# Side-chain swaps in a minibinder against a bacterial DUF4442 protein

The target is a DUF4442 domain-containing protein from bacteria.

Target sequence: MNIEKLIADAGKSKFVLWKLNFALLRGIPFNKPHNLEVIGISGDEVVVRYPYKRSNLNHIKGLHACGLAAAAEYVAGLMLLAKLGASKYRFILESLEMKYHYQGKKDAIAKCMVDEGRLRKEVIEPLESDDAAYIKCEAEVYDVDGNHLSTGTSTWQIKRWEKVKTQVGNSGRH

Starting binder sequence: DDEDEDEELMIEVSRLLKKIEEASPDGGDPYDEIASLVLDIPDDPNEETPEALKKLLQILKSFLAQQQQ

Structure prediction before any mutation:
């Protein structure tokens, strides 16, 4: 299975988008019970839906804050995957800061974009000389009525797989 | 019209996937068992979505029937 090809083609076909979601929810099993769904993905933007349903609710029938965090992390990681591919680079969340602005009572829509120039300066070029690079991504989460639910700021550690595979079994900042 | 067919087929795909998951008593993930079958369905952007979804439904129905024996 080639995730990069699925991503490249997902904007052109509902079936390919469905296959992409099938593959992603299997590869990231934490997200499957919450039905986090990619509804748009391109080189410029990723859009994820976090649905309003019972398994995603807190004790006052609002969208659970940790599920909003999962959506924000997911959309940012997918944006990096779309830009960098999976074959050369491993990226792992180093930190996630969430700010919650409004209670979610309808489907939530998370969006993330990363500028190509930032990607080059903050990831590609540093990895020419360093073992790891770091990039900060911002995800904005709105409900389908346009209420601004949350803002997620994630910092990602990125390494080339060559560096990671030579240190199999190590923990920490991988 | 094709949009309605797409939606109906996607609903049926979801139903079959749920049944496959529920029918898997071995603690494994049955989606791992069907992953190569599903992902090997051609990614032809010129093929209409209902045709691709019908192929997917056949695979899921066959797997579910074999799983429930």
């Amino acid at each position: 299975m080639n995730i990069e090809k699925l991503i490249a083609d997902a904007g052109k076909s509902k079936f390919v988008l469905w296959k992409l979601n099938f593959a992603l929810l299997r590869g990231i099993p934490f997200n499957k019970p919450h039905n986090l769904e990619v509804i748009g993905i391109s080189g410029d933007e990723v859009v994820v839906r976090y649905p309003y349903k019972r398994s995603n609710l807190n004790h006052i029938k609002g969208l659970h804050a940790c599920g909003l965090a999962a959506a924000a992390e997911y959309v940012a990681g997918l944006m990096l995957l779309a830009k960098l591919g999976a074959s050369k680079y491993r990226f792992i969340l180093e930190s996630l800061e969430m700010k919650y602005h409004y209670q979610g009572k309808k489907d939530a829509i998370a969006k993330c974009m990363v500028d190509e120039g930032r990607l080059r300066k903050e990831v590609i070029e540093p990895l020419e000389s360093d073992d790891a690079a770091y990039i900060k991504c911002e995800a904005e989460v709105y409900d389908v009525d346009g209420n601004h639910l949350s803002t997620g700021t994630s910092t990602w550690q990125i390494k080339r797989w060559e560096k990671v595979k030579t240190q199999v079994g190590n923990s920490g900042r991988h | 019209d094709d949009e309605d067919e797409d939606e109906e087929l996607m609903i049926e795909v979801s139903r079959l996937l749920k049944k496959i998951e529920e029918a898997s008593p071995d603690g494994g993930d049955p989606y791992d068992e069907i992953a190569s079958l599903v992902l090997d369905i051609p990614d032809d952007p010129n093929e209409e979505t209902p045709e691709a979804l019908k192929k997917l439904l056949q695979i899921l129905k066959s797997f579910l029937a074999q799983q429930q024996q």

All structures and binding effects described here are computed, and however reasonable they look, none has been measured.

## Step 1

Q: What does Ser24Pro, in the loop after the binder's first helix, do to the starting design?

A: It is strongly favored by the calculation and becomes the parent sequence, meaning the best design so far and the basis for the next swap. Neither serine nor proline keeps steady contact with the target, so the effect appears indirect. Proline restricts the backbone and may help position the flanking helices.

Binder Glu7 gains a salt bridge to target Lys14, Met10 reaches target Phe15, and Ser14 hydrogen-bonds to target Trp18. In exchange, binder Asp32 loses its salt bridge to target Arg26, Ile34 leaves target Phe22, and Asp43 stops resting against target Lys19.

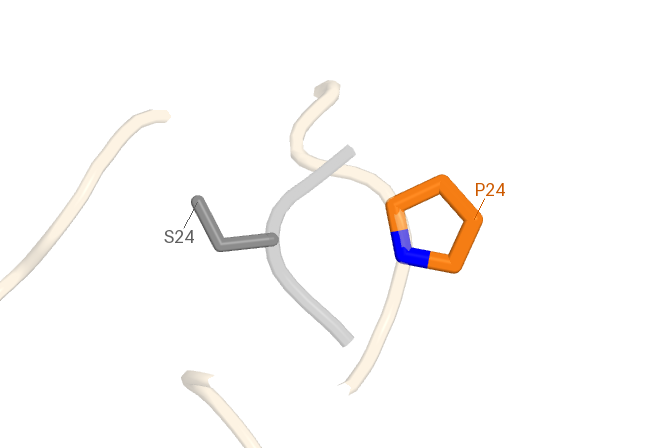
Ser24Pro with the old binder laid onto the new pose, the old side chain gray and the new one orange; target residues, blue in these close-ups, are too distant to appear. Only one of the repeated predictions is pictured each time, with dashes for its possible hydrogen bonds; the discussion ignores those that don't recur across predictions.

## Step 2

Q: How does Glu21Leu/Tyr31His, in the binder's first and second helices, compare with the parent sequence?

A: The pair is predicted to bind far more weakly and is dropped. The variant has no reliable placement on the target, so only the old contacts offer clues. Binder Glu21 merely grazes target Lys32 and Asn35. Tyr31 lies against target Phe22, Leu25, Arg26 and Lys32 and hydrogen-bonds to the Phe22 backbone. The shorter histidine may be unable to do both jobs, although the swaps are not separated here.

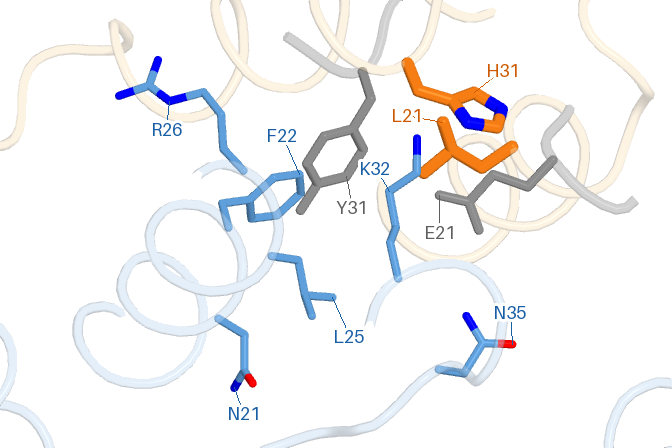
Glu21Leu/Tyr31His laid onto the earlier pose, with target Phe22, Leu25, Arg26, Lys32 and Asn35.

## Step 3

Q: What follows from Leu17Thr/Ala35Ser, which puts a hydroxyl group on each of those helices?

A: The calculation favors it, and both swaps enter the parent sequence. Binder Thr17 touches target Phe22 as leucine did, and Ser35 keeps alanine's contacts with target Phe22 and Arg26. Nearby, binder Asp32 regains its salt bridge to Arg26 while Ser36 loses a hydrogen bond to it, and Met10 gains a backbone hydrogen bond with target Trp18. Small polar side chains evidently fit beside Phe22, but neither swap can be credited alone.

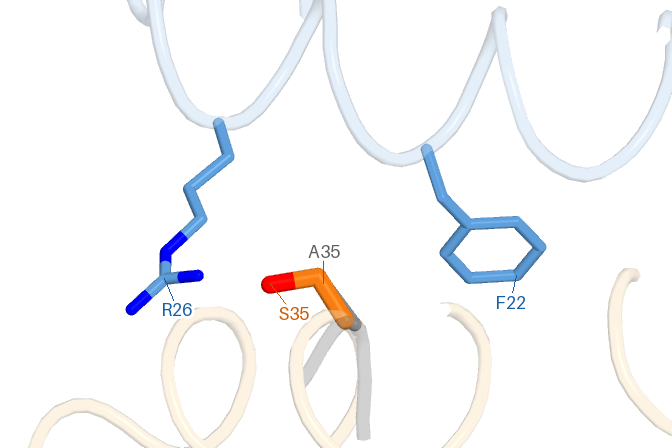
Ala35Ser beside target Phe22 and Arg26.

## Step 4

Q: How does the binder fare with Glu7Asp/Tyr31Ser, which shortens a side chain in each of the first two helices?

A: Predicted binding is much weaker, so the parent sequence stays. Binder Asp7 forms a salt bridge with target Lys14, which Glu7 only brushes, but Ser31 holds none of the tyrosine's contacts. Binder Ser35 also leaves target Phe22 and Arg26, and the salt bridge to Arg26 passes from binder Asp32 to Glu21. Losing the aromatic ring probably costs more than the new charge pairs return.

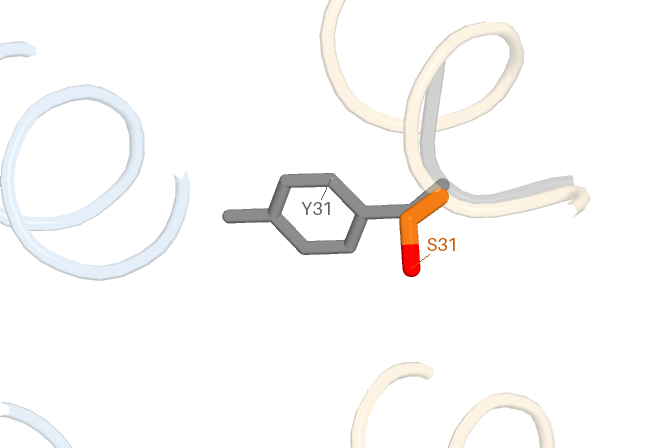
Tyr31Ser with the old binder laid onto the new pose, and no target residue near enough to draw.

## Step 5

Q: What happens with Glu7Ala/Val38Leu, again in the first and second helices?

A: This combination is heavily disfavored by the calculation and is set aside. No dependable bound structure emerges. Alanine removes a charge that only skims target Lys14. Binder Val38, by contrast, nestles among target Trp18, Phe22 and Lys19, where the longer leucine may not fit. Crowding is the likelier cause, but it remains an inference.

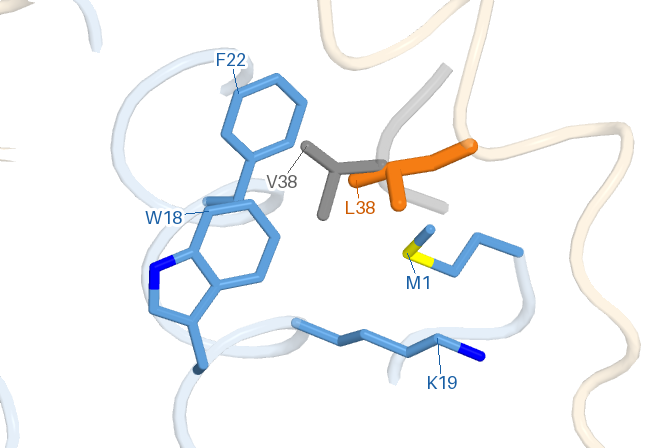
Val38Leu with target Met1, Trp18, Lys19 and Phe22.

## Step 6

Q: What is the effect of Thr49Trp in the binder's third helix?

A: The variant is predicted to bind more weakly and is not kept. Tryptophan touches target Phe15 just as threonine does, but binder Pro45 loses its own contact with that ring. The bulky indole seems to displace a neighbor without finding a new partner.

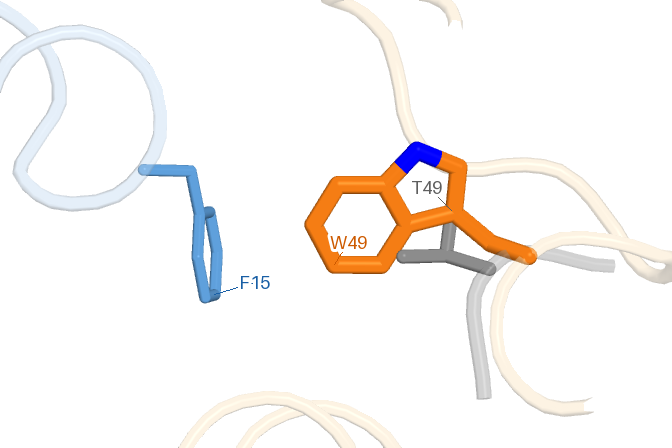
Thr49Trp next to target Phe15.

## Step 7

Q: How does the calculation treat Met10Trp/Ile41Leu, in the first helix and the loop after the second?

A: It disfavors the pair by a wide margin, leaving the parent sequence unchanged. Binder Trp10 keeps methionine's contacts with target Phe15 and Trp18 and adds Lys14, but the backbone hydrogen bond with Trp18 disappears. Leu41 reproduces isoleucine's contact with target Phe15 and its backbone hydrogen bond to target Lys19.

Elsewhere, binder Ser14 loses its hydrogen bond to Trp18, and Tyr31 loses its hold on target Arg26 and the Phe22 backbone. Gains such as a salt bridge from binder Asp29 to Arg26 do not compensate. The large ring may nudge the first helix aside, though Leu41 could also contribute.

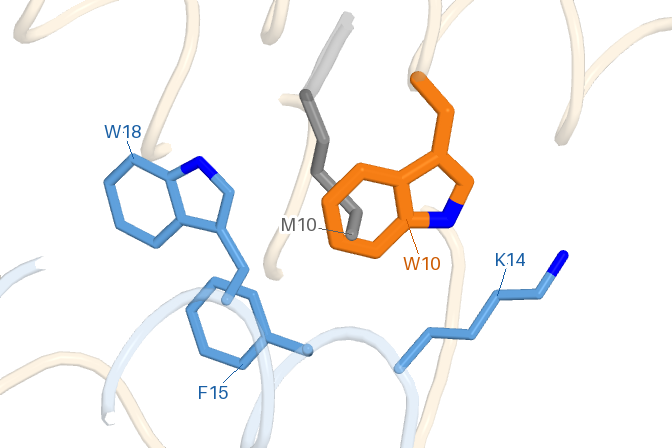
Met10Trp with target Lys14, Phe15 and Trp18.

## Step 8

Q: What comes of Asp29Glu/Ile41Val, in the loops on either side of the second helix?

A: Much weaker binding is predicted, and neither swap is retained. The model cannot settle on a bound arrangement. Binder Asp29 has only a glancing contact with target Lys32, whereas Ile41 covers target Phe15 and bonds through its backbone to Lys19. Valine may support that loop less well, but the contacts do not establish the cause.

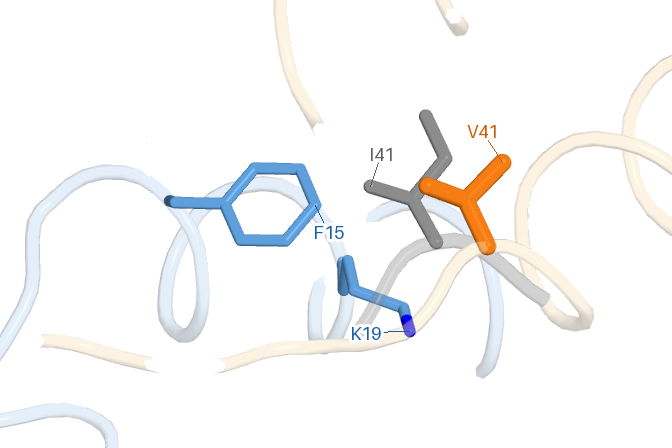
Ile41Val with target Phe15 and Lys19.

## Step 9

Q: What does Val38Leu/Asp43Glu do, lengthening side chains in the second helix and the following loop?

A: It is sharply disfavored by the calculation and discarded. Again there is no trustworthy pose. Binder Asp43 forms a salt bridge with target Lys19 while lying near the like-charged target Asp9, so extra reach could upset that balance. Leu38, also present in step 5, is an equally plausible cause.

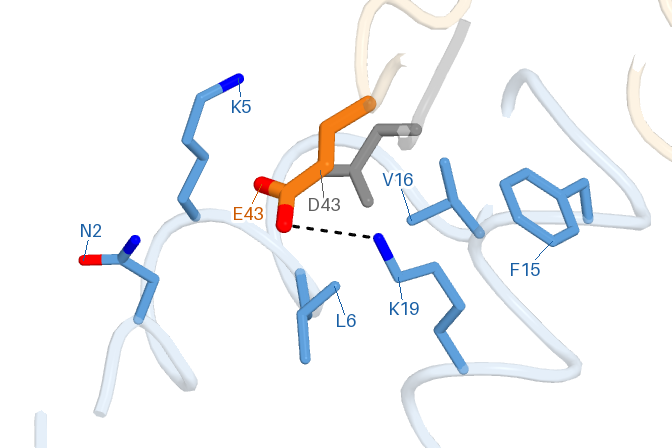
Asp43Glu with target residues including Lys5, Phe15, Val16 and Lys19.

## Step 10

Q: And if the pair is Asp43Glu/Leu53Val, with the second swap in the third helix?

A: This version too is predicted to bind far more weakly, so the parent sequence stands. Its position on the target is unresolved. Binder Leu53 leans on target Trp18, which the shorter valine may not reach. Glu43 recurs from step 9, raising suspicion, but each of its partners could account for the loss.

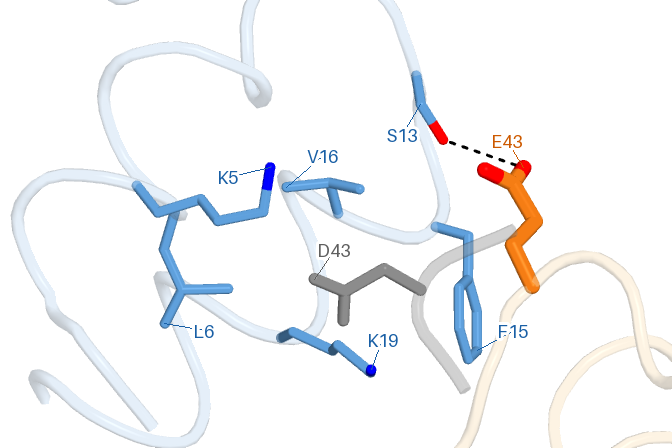
Asp43Glu with target residues including Leu6, Ser13, Phe15 and Lys19.

## Step 11

Q: What results from Ser36Glu/Ile41Val, in the second helix and the loop beyond it?

A: The calculation strongly disfavors these swaps, and they are left behind. Binder Ser36 lightly touches target Arg26, yet Glu36 makes no lasting contact despite its complementary charge. Val41 preserves isoleucine's interactions with target Phe15 and Lys19.

Further off, binder Met10 and Ser14 lose their hydrogen bonds with target Trp18, as does Tyr31 with the target Phe22 backbone. Binder Thr17 bonds to Trp18 instead. As in step 7, a swap at position 41 accompanies distant losses, though which swap causes them is unclear.

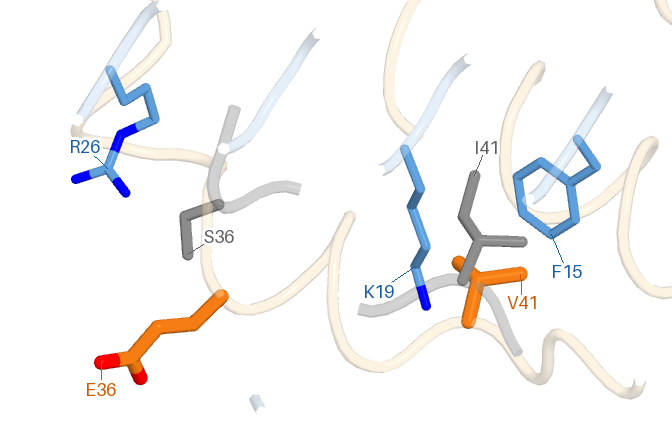
Ser36Glu/Ile41Val with target Phe15, Lys19 and Arg26.

## Step 12

Q: How does Val13Ile/Val38Ile fare, adding a carbon to a side chain in each of the first two helices?

A: Predicted binding weakens, and both valines stay. Binder Ile13 only grazes target Trp18, against which valine sits closely. Ile38 keeps target Trp18 and Phe22 but loses Lys19. The binder shifts, gaining a salt bridge from its Asp29 to target Arg26, while Met10 leaves target Phe15 and both Met10 and Ser14 lose their hydrogen bonds with Trp18. The space around Trp18 appears to leave little room for extra bulk.

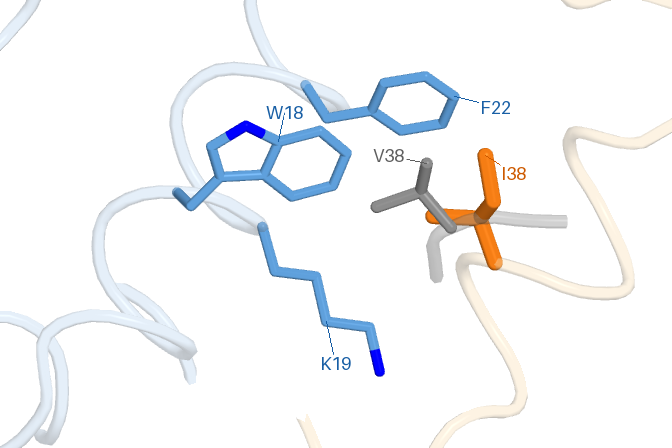
Val38Ile with target Trp18, Lys19 and Phe22.

## Step 13

Q: What does Tyr31Ser do on its own?

A: The single swap is predicted to bind much more weakly and is rejected. No convincing complex is modelled. Serine is too short to span target Phe22, Leu25, Arg26 and Lys32 as the tyrosine does. This isolates the importance of binder Tyr31: its loss could by itself explain step 4, and the result fits step 2.

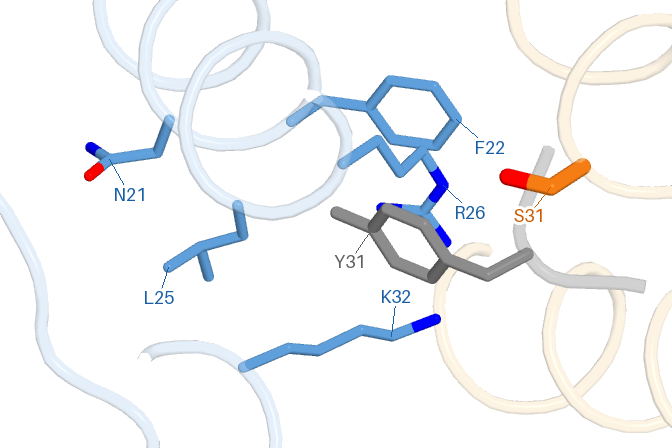
Tyr31Ser with target Asn21, Phe22, Leu25, Arg26 and Lys32.

## Step 14

Q: What happens when Lys18Gln/Glu21Ile removes two charges from the first helix?

A: The design is predicted to bind more tightly and becomes the parent sequence. Binder Lys18 scarcely reaches target Asn35, whereas Gln18 rests against it and hydrogen-bonds to both Asn35 and target Lys53. Ile21 trades glutamate's salt bridge with target Lys32 for nonpolar contact with the same residue.

Binder Glu22 also gains a salt bridge to Lys53, while Asp32 and Ser36 engage target Arg26 more closely. A neutral amide plausibly suits this lysine-rich patch better than another positive charge, though the credit belongs to the pair. The tolerance for isoleucine also points to His31 as the likelier problem in step 2.

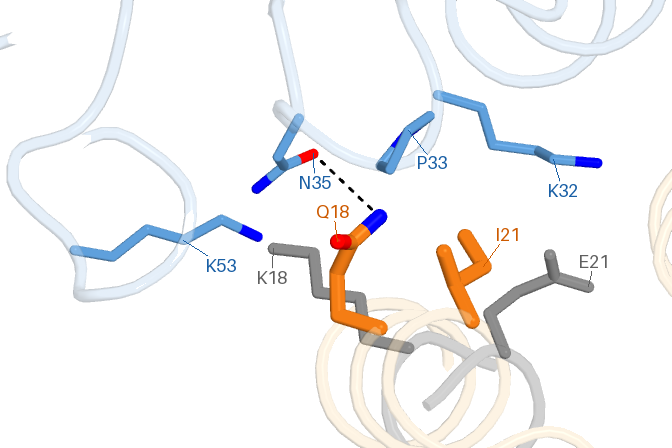
Lys18Gln/Glu21Ile with target Lys32, Pro33, Asn35 and Lys53.

## Step 15

Q: How does Glu7Gln/Val38Trp, in the first and second helices, compare with the parent sequence?

A: It is strongly disfavored by the calculation and is not adopted. The binding geometry is left uncertain. Glutamine gives up the salt bridge that binder Glu7 now makes with target Lys14, and tryptophan probably overfills the valine's niche among target Trp18, Lys19 and Phe22. Every larger residue tried at position 38 accompanies a predicted loss, although always with a second swap.

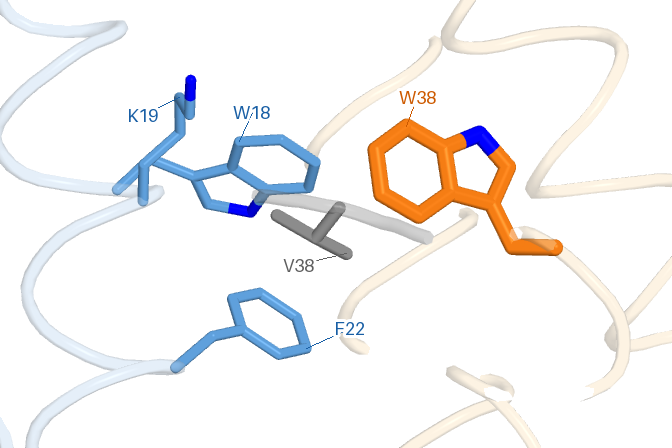
Val38Trp laid onto the earlier pose, with target Trp18, Lys19 and Phe22.

## What this target wants

The best design comes from step 14 and carries Leu17Thr/Lys18Gln/Glu21Ile/Ser24Pro/Ala35Ser. It is predicted to bind far more tightly than the starting design, with a confidently modelled interface.

Final binder sequence: DDEDEDEELMIEVSRLTQKIIEAPPDGGDPYDEISSLVLDIPDDPNEETPEALKKLLQILKSFLAQQQQ

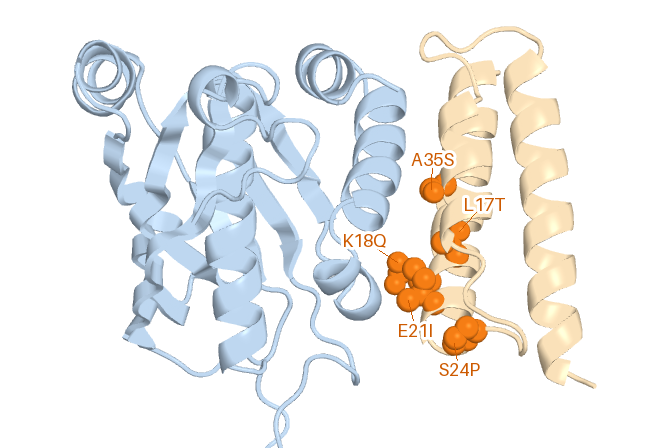
The final complex, with the target pale blue, the binder pale orange and side chains that differ from the start shown as orange spheres.

The predictions favor closely fitted nonpolar side chains around target Phe15, Trp18 and Phe22. Binder Met10, Ile41, Pro45 and Thr49 surround Phe15; Met10, Val13, Val38 and Leu53 meet Trp18, with a hydrogen bond from Ser14; and the small Thr17 and Ser35 flank Phe22. The clearest single requirement is binder Tyr31, whose ring covers the neighboring patch while it hydrogen-bonds to the Phe22 backbone. Proline is favored at binder position 24, apparently for loop shape.

Around this core, the favored design meets the target's positive charges with acidic or neutral groups. Binder Glu7, Glu22, Asp29 and Asp43 pair with target Lys14, Lys53, Lys32 and Lys19, respectively. The backbones of binder Leu39 and Ile41 also hold Lys19, and Ser36 bonds to target Arg26. Binder Gln18 bridges target Asn35 and Lys53, while Ile21 lies along Lys32.

The calculations argue against shrinking binder Tyr31 or placing tryptophan at position 49. Less certainly, because the swaps come in pairs, they discourage added bulk at binder positions 10, 13 and 38, and even conservative replacements for Ile41 or Asp43. New contacts tend to be favored only when the existing fit around the target's aromatic rings survives.